# Minibinder variants against an Alteromonadaceae NadR/Ttd14 AAA domain-containing protein

Target, the NadR/Ttd14 AAA domain-containing protein: MIKKIVFLGAPSTGKSTLSEALAERFDSISVPEYGRDYWIEHQVDRRLSPEQLLHIAQVQNQWEDQASIAAKDYLFCDTNAFTTWHFACHYHTTPLAELTRLAEDSWQRYDLVVLCDNDIPYDDTWERSGDANRSEFQQFIQQYLIAHGIHFIKVSGSLASRIAQMDVALNALESEQRNDLLSPC

Starting minibinder, 69 residues: QHKPLTKRQAKKILKIARRIAKKKGFKLKDLSKKDLESIVVKAILKYFKENHVDEPWNQSDTEKVISFL

Folding the sequences together gives this model.
């Protein structure tokens, strides 16, 4: 049975880089964020429609499902439907009901939720377009996870440090399963 | 309304899969079924990201890529 790991965080928090590095490290699969180019293209003057945001979330989930069939041990997911739902709430006030359902159901899909810290060193060209919005989104993610009792870890620092933190977290996840199997109850 | 991969797309994806395997020191034809499918799925996702494909895919697409091996 594979373990699904999702990486959350505002743009430029290193989610994609970490997800891809871990997939290489564990000889498994990283599911990239679908719709990234749409976000870049439409960010300044136009927003994606509620229907486009639903499509993004549906395709992201479908890619996860297909990749899971071929994955070994882990599947590393660069974001999920919750992120898309948040953008819909922010830009459209009320997302399509099906997108809300996908976001609410998303927490059933993953064995580990990882929040990528926004502490990455200062050479990110993306910072020009909205540091305040990224900070607000980052805080929203963390507050939402806490408020809904969704267990998560936060990883910070360099890519190498984040990989080391992930090694510890994945070992703990495997040890918890092993301990459950050996439990006397 | 899934649209199957074209022959051209499948062959481009197969080239990506060969590069992934070669970097790891393997030929695709020498891999187990599970390892072959894993590398082909990596190649499909890389192709979709690079070419801005916004479509779902399924096992028949994976099998189509493998069929050109």
């Amino acid at each position: 049975m594979i373990k699904k790991i999702v990486f959350l965080g505002a743009p430029s928090t290193g989610k994609s880089t970490l997800s891809e590095a871990l997939a290489e490290r564990f000889d498994s699969i990283s599911v990239p964020e679908y719709g990234r180019d749409y976000w870049i293209e439409h960010q300044v003057d136009r927003r994606l429609s509620p229907e486009q945001l639903l499509h993004i979330a549906q395709v992201q989930n479908q890619w996860e499902d297909q990749a899971s069939i071929a994955a070994k041990d882990y599947l590393f997911c660069d974001t999920n439907a919750f992120t898309t739902w948040h953008f819909a709430c922010h830009y459209h006030t009320t997302p399509l009901a099906e997108l809300t359902r996908l976001a609410e159901d998303s927490w059933q899909r993953y064995d580990l939720v990882v929040l990528c810290d926004n502490d990455i060193p200062y050479d990110d060209t993306w910072e020009r377009s909205g540091d305040a919005n990224r900070s607000e989104f980052q805080q929203f993610i963390q507050q939402y996870l806490i408020a809904h009792g969704i267990h998560f870890i936060k990883v910070s620092g360099s890519l190498a440090s984040r990989i080391a933190q992930m090694d510890v977290a994945l070992n703990a996840l495997e040890s918890e399963q092993r301990n459950d199997l050996l439990s006397p109850c | 309304q899934h649209k199957p991969l074209t022959k051209r797309q499948a062959k481009k994806i197969l080239k990506i899969a060969r590069r992934i395997a070669k970097k790891k020191g393997f030929k695709l034809k020498d891999l187990s079924k599970k390892d072959l499918e894993s590398i082909v799925v990596k190649a499909i996702l890389k192709y979709f990201k690079e070419n801005h494909v916004d479509e779902p895919w399924n096992q028949s697409d994976t099998e189509k890529v493998i069929s050109f091996l």

The site centred on the target helix bearing Gln62, Trp63, Gln66 and Ala70, and the neighbouring stretch from Asp27 to Tyr34. The binder's second helix laid Val41, Leu45 and Phe48 against this surface, flanked by salt bridges, and the following loop, including Asp54 to Trp57, made backbone hydrogen bonds to the target. All structures and effects on binding were computed predictions, not measurements. Each design was made from, and compared with, the best binder up to that point, called the parent sequence.

1. Variant Val53Leu gave predicted affinity level with the parent sequence. Valine in this binder loop only grazed target Tyr34 and Trp63, and leucine did the same. The extra carbon apparently found no new surface to bury, and Val53 was kept.

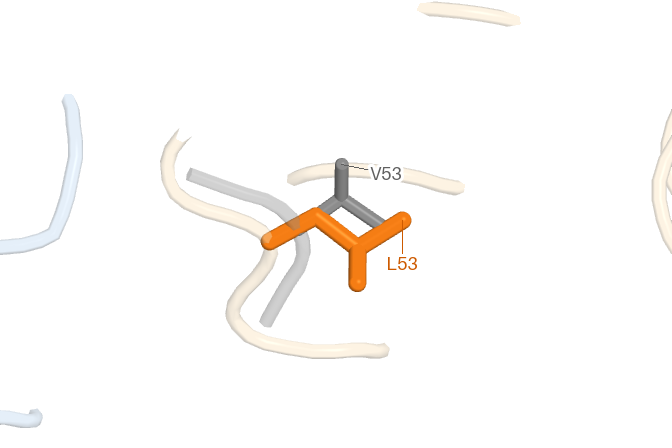
Val53Leu, with the old side chain in gray and the new in orange; target residues, blue in close-ups, are too distant to appear here. Here and below, any dashes link polar atoms that lie close in one sampled model; the text goes by what most predictions agree on, which may be fewer bonds.

2. The Val41Asn/Leu45Phe variant was predicted to be severely detrimental. In the parent's second helix, Val41 rested against target Ile29, Ala67 and Ala70, and Leu45 against target Pro32 and Trp63. The variant could not be placed reliably on the target and was dropped. A polar amide on a nonpolar patch, or a ring too bulky for the leucine's space, could each have been responsible.

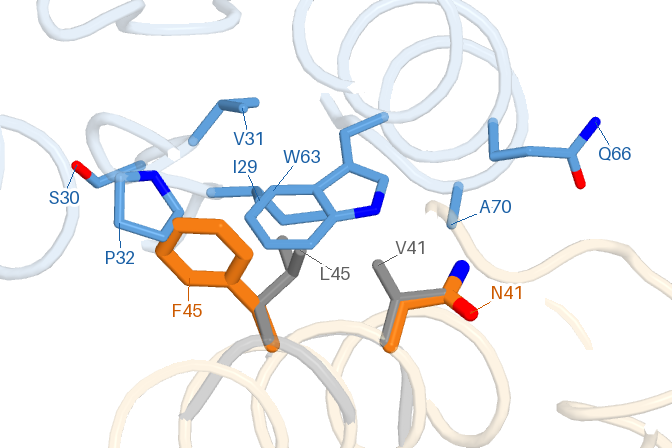
Val41Asn/Leu45Phe laid onto the parent's pose, with target Ile29, Val31, Pro32, Trp63 and Ala70.

3. In silico, the Trp57Phe variant's affinity improved greatly over the parent sequence. In the binder loop, phenylalanine preserved the backbone hydrogen bond to target Gln62 and the packing with Trp63 and Gln66, giving up only Ala67. Elsewhere, binder Ser38 gained a hydrogen bond to the target Ala70 backbone, and binder Leu45 reached target Val31. The smaller ring may have let the second helix seat more closely. This design became the parent sequence.

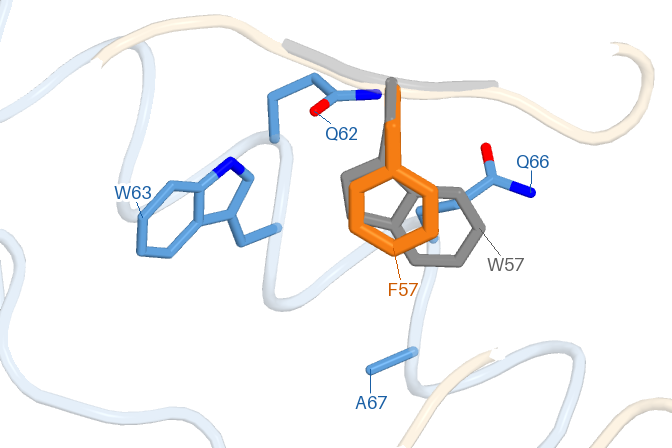
Trp57Phe with target Gln62, Trp63, Gln66 and Ala67.

4. Lys24Tyr/Pro56Tyr weakened predicted affinity for the target. Lys24, in the binder's first helix, had formed salt bridges with target Glu24 and Asp27, whereas tyrosine only brushed Glu24. In the loop, Tyr56 kept proline's contact with target Gln62 and added Gln58 and Val59. The wider contact may have failed to repay the loss of charge pairing or of proline's rigidity, and neither substitution was kept.

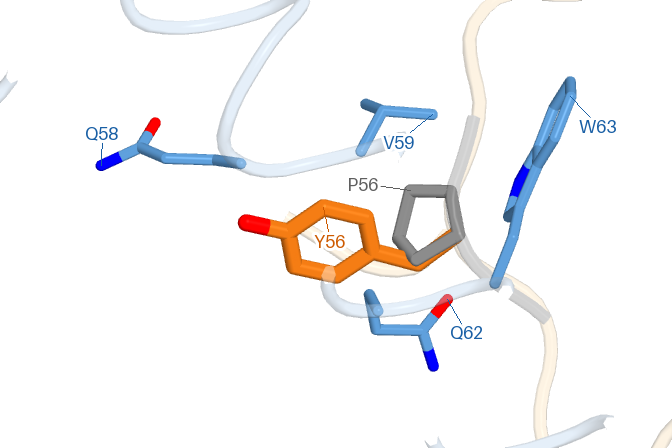
Pro56Tyr with target Gln58, Val59, Gln62 and Trp63.

5. Leu45Asp counted as a heavy loser for modelled binding. Binder Leu45 had sat among target Val31, Pro32 and Trp63, and with aspartate no dependable binding arrangement emerged. Burying a carboxylate among nonpolar groups strips away its water without supplying a partner, which probably explained the result. Leu45 stayed.

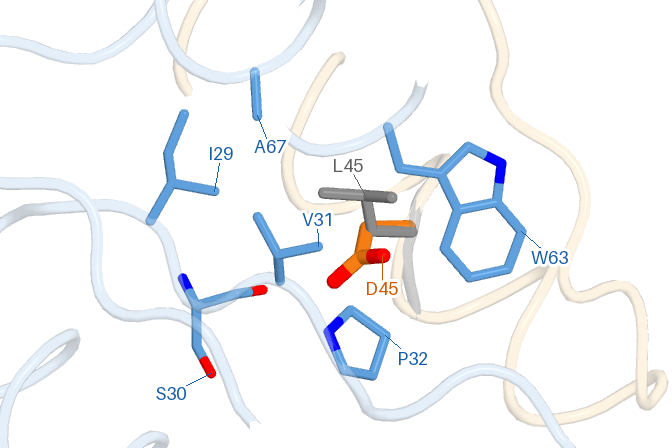
Leu45Asp laid onto the parent's pose, with target Ile29, Val31, Pro32, Trp63 and Ala67.

6. With Phe48Leu/Asp54Ala swapped in, the binder was expected to bind much like the parent sequence, which was retained. Leu48 still lay against target Trp63. Ala54 kept the backbone hydrogen bond to target His55 and contact with Tyr34, but lost aspartate's hydrogen bond to Tyr34 and packing with His55. Binder Ser38, Leu45 and Lys49 also lost their respective links to target Ala70, Val31 and Glu20. Neither the ring at 48 nor the charge at 54 seemed essential, although opposing effects could have cancelled.

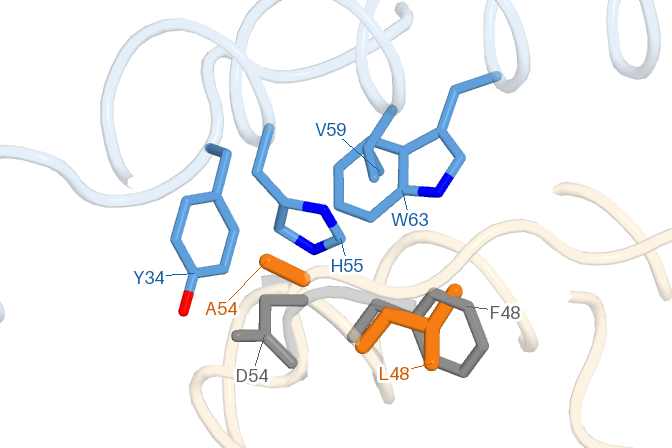
Phe48Leu/Asp54Ala with target Tyr34, His55, Val59 and Trp63.

7. Variant Asp54Val/Phe57Gln gave a loss in predicted affinity and was set aside. Val54 touched target Tyr34, Trp39, His55 and Val59, though without the hydrogen bond to Tyr34. Gln57 held the backbone hydrogen bond to target Gln62 but no longer packed with Trp63 or Gln66, and binder Leu45 left target Val31. Removing the ring was the likelier cause, but the substitutions were not tested apart.

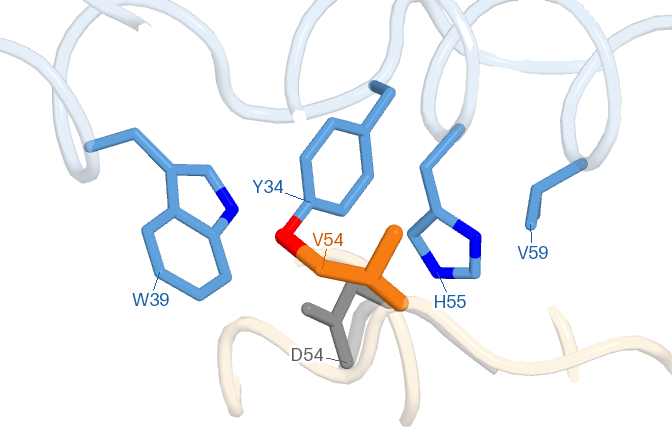
Asp54Val with target Tyr34, Trp39, His55 and Val59.

8. For the Asp54Leu/Asn58Ile variant, the computed verdict was beneficial. Leu54 gave up the hydrogen bond to target Tyr34, kept the backbone bond to His55, and extended its packing from those residues to Ile56, Val59 and Trp63. This largely nonpolar pocket plausibly suited leucine better than a short, charged side chain. Binder position 58 remained peripheral, skimming target Gln66 and now Gln62. Both substitutions entered the parent sequence.

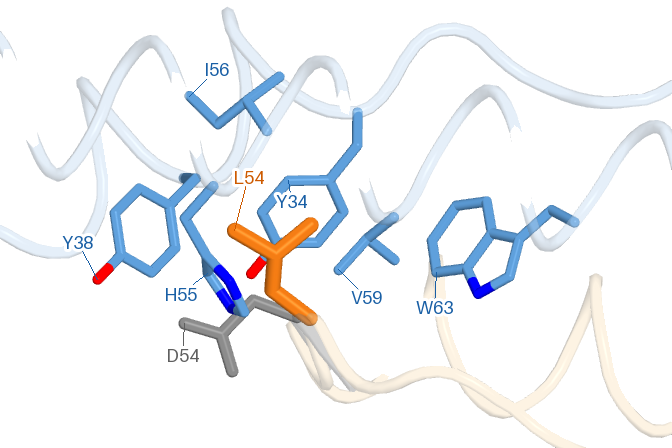
Asp54Leu with target Tyr34, Tyr38, His55, Ile56, Val59 and Trp63.

9. In silico, the Lys49Val variant's affinity was on par with the parent sequence. In the second helix, valine lost lysine's salt bridge to target Glu20, stayed against Pro32 and added Trp63, while binder Lys42 stopped packing with target Ser28. New nonpolar contact may have offset the lost charge pair, or both mattered little. Lys49 was kept.

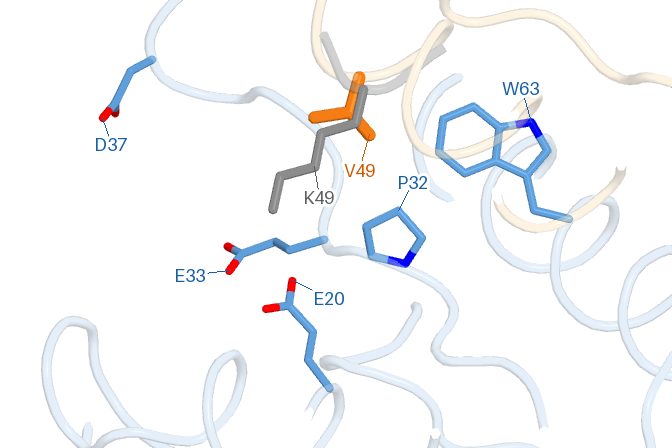
Lys49Val with target Glu20, Pro32, Glu33, Asp37 and Trp63.

10. Glu37Ala/Ile58Asn left predicted affinity about as it was, and the parent sequence stood. Binder position 37, in the second helix, hardly reached target Ala70 with either side chain, and the restored Asn58 only skimmed target Gln66. Since undoing Ile58 had no evident cost here, the gain in design 8 probably came from Leu54.

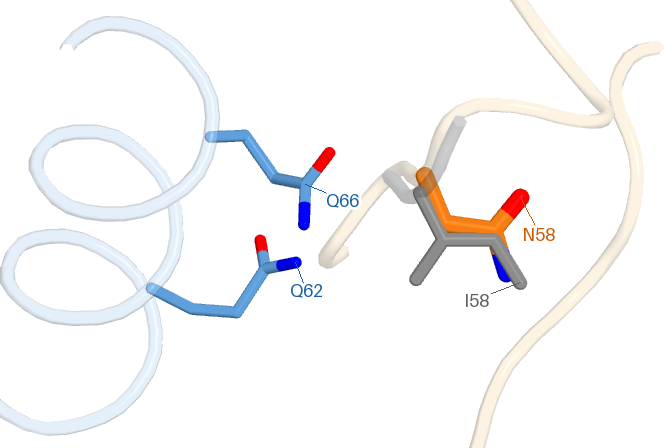
Ile58Asn with target Gln62 and Gln66.

11. Ser38Thr rated as neutral for modelled binding and was not adopted. Threonine, also a hydroxyl residue, preserved the second helix's hydrogen bond to the target Ala70 backbone and added contact with target Ser28 and Ile29. Binder Lys42 gained a salt bridge to target Glu24 but lost its packing with Ser28. The additional contacts brought no evident advantage.

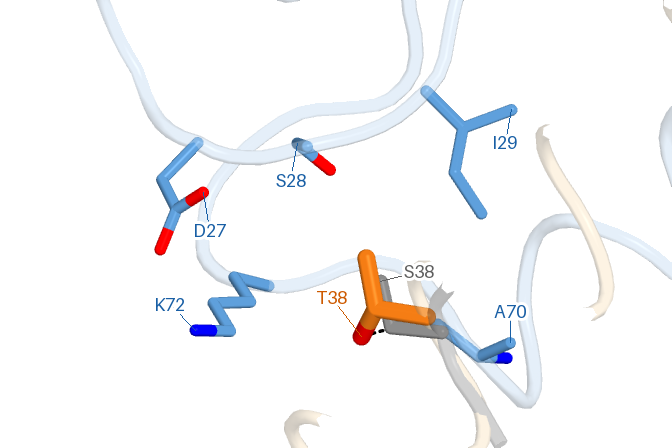
Ser38Thr with target Asp27, Ser28, Ile29, Ala70 and Lys72.

12. Swapping in Lys42Thr/Lys49Tyr produced a binder predicted to match the parent sequence, which stayed in place. Lys42 had paired with target Asp27, hydrogen-bonded to the Ser28 backbone and lain along Ser28 and Ile29; threonine scarcely reached that stretch. Tyr49 kept contact with target Pro32 without the Glu20 salt bridge, and binder Leu54 lost target Trp63. These charge pairs seemed to contribute little, perhaps because water competed for them.

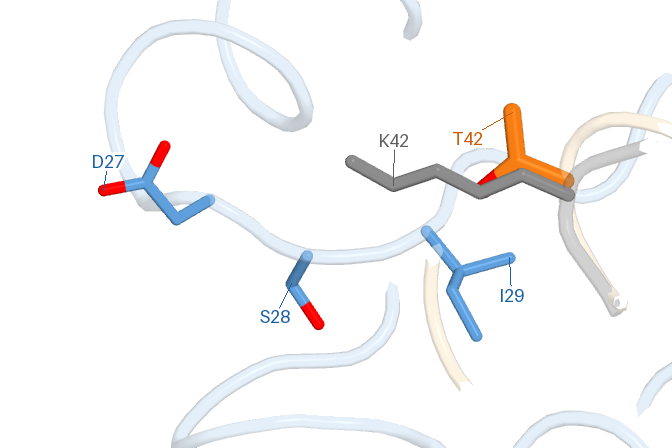
Lys42Thr with target Asp27, Ser28 and Ile29.

13. Variant Phe57Thr gave a large loss in predicted affinity. The backbone hydrogen bond to target Gln62 and the packing with Trp63 disappeared, leaving a faint touch on Gln66. The binder loop also rearranged: Leu54 exchanged its packing with target Tyr34 and His55 for a backbone bond to Tyr34, and binder Pro56 met target Val59 and Trp63. Binder Leu45 lost target Val31. A small polar residue apparently could not anchor the loop as the ring had, and Phe57 stayed.

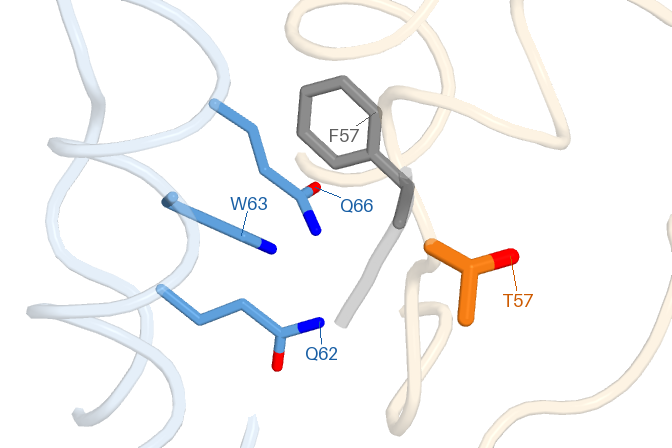
Phe57Thr with target Gln62, Trp63 and Gln66.

14. For the Asp35Glu/Leu54Pro variant, the computed verdict was strongly detrimental. In the second helix, Asp35 had formed a salt bridge with target Lys72, whereas the longer glutamate found no lasting partner. Pro54 retained target Tyr34 and His55, including the backbone bond, but lost Ile56, Val59 and Trp63. Binder Lys49 also parted from target Glu20. Proline may have underfilled the pocket and strained the loop, though its share could not be separated from that of Glu35. Neither was kept.

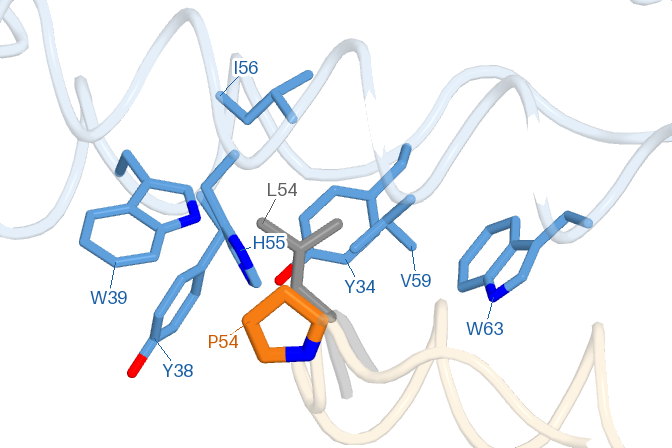
Leu54Pro with target Tyr34, His55, Ile56, Val59 and Trp63.

15. In silico, the Glu55Arg variant's affinity stayed close to that of the parent sequence. This binder loop residue hydrogen-bonded to target Trp63 through its backbone both before and after, which probably explained why reversing the side chain's charge mattered so little. Glu55 was retained.

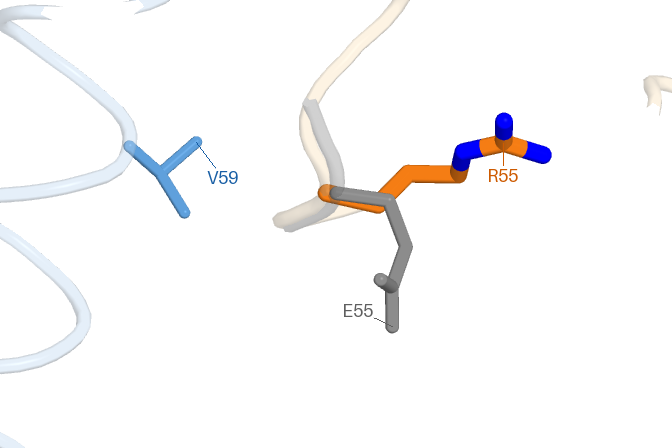
Glu55Arg with target Val59.

16. Lys24Asn left expected affinity essentially unchanged and was not carried forward. The first helix lost its salt bridges to target Glu24 and Asp27, with asparagine only just reaching Glu24. These pairs therefore looked dispensable, suggesting that the decline in design 4 came from an introduced tyrosine, perhaps the one replacing binder Pro56.

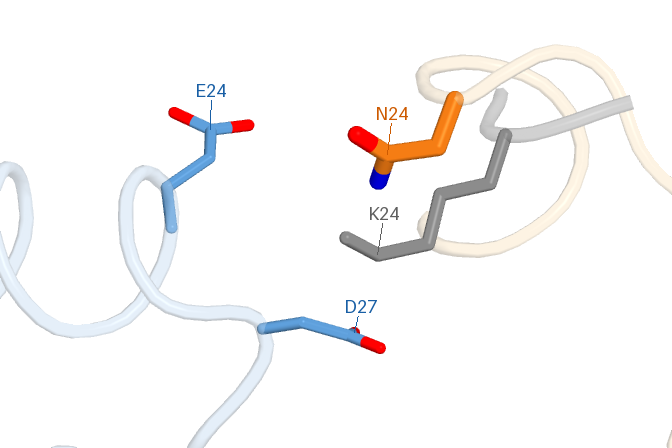
Lys24Asn with target Glu24 and Asp27.

17. Lys34Ile counted as neutral for predicted binding. In the second helix, lysine had hydrogen-bonded to the backbone of target Ile69 and Ala71, while isoleucine made no persistent contact. Those bonds at the edge of the site were probably worth little more than bonds to water. The parent sequence was unchanged.

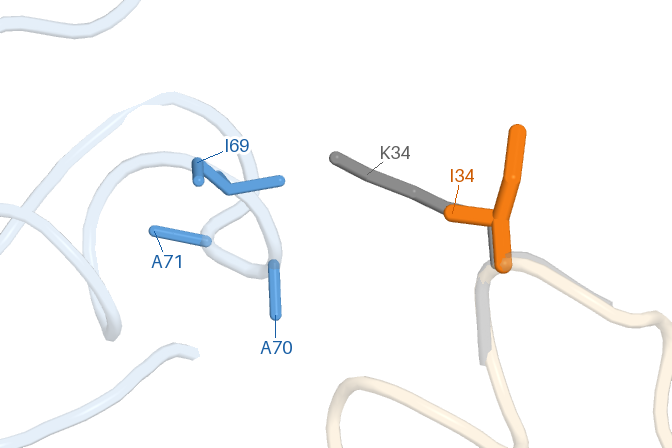
Lys34Ile with target Ile69, Ala70 and Ala71.

The best overall was design 8, carrying Trp57Phe and Asp54Leu/Asn58Ile. Its predicted binding was far better than that of the start, and its interface was modelled with confidence.

Final sequence: QHKPLTKRQAKKILKIARRIAKKKGFKLKDLSKKDLESIVVKAILKYFKENHVLEPFIQSDTEKVISFL

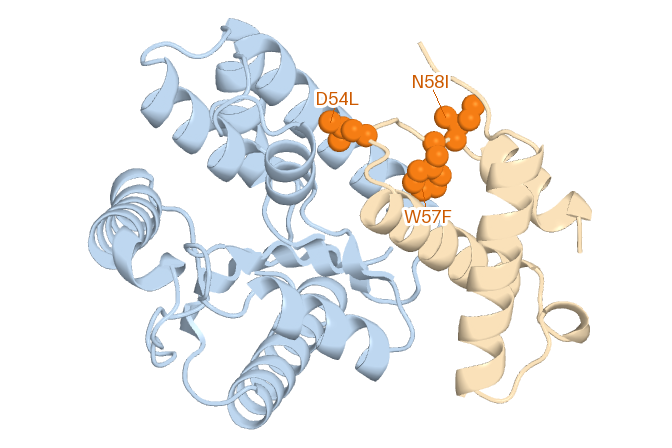
The whole final complex, with the target in pale blue, the binder in pale orange and the side chains that differ from the start as orange spheres.

The predictions favored a binder that fitted nonpolar side chains around target Trp63. Binder position 57 did best with phenylalanine, which far outperformed both the larger tryptophan and the small, polar threonine. Position 54 did best with leucine, long enough to span the target pocket from Tyr34 to Ile56, Val59 and Trp63. On the binder's second helix, the favored arrangement had Leu45 against target Val31, Pro32 and Trp63, with binder Val41 alongside, although Val41 was never changed alone. Binder position 48 appeared to accept leucine as well as phenylalanine.

The binder's lysines at 24, 34, 42 and 49 could be replaced with little predicted effect, as could residues 37, 38, 53, 55 and 58, and extra contacts alone were no guarantee of improvement. The predictions argued most clearly against aspartate at 45 and threonine at 57. On the less certain evidence of paired substitutions, they also disfavored Val41Asn/Leu45Phe, Asp35Glu/Leu54Pro, Asp54Val/Phe57Gln and Lys24Tyr/Pro56Tyr.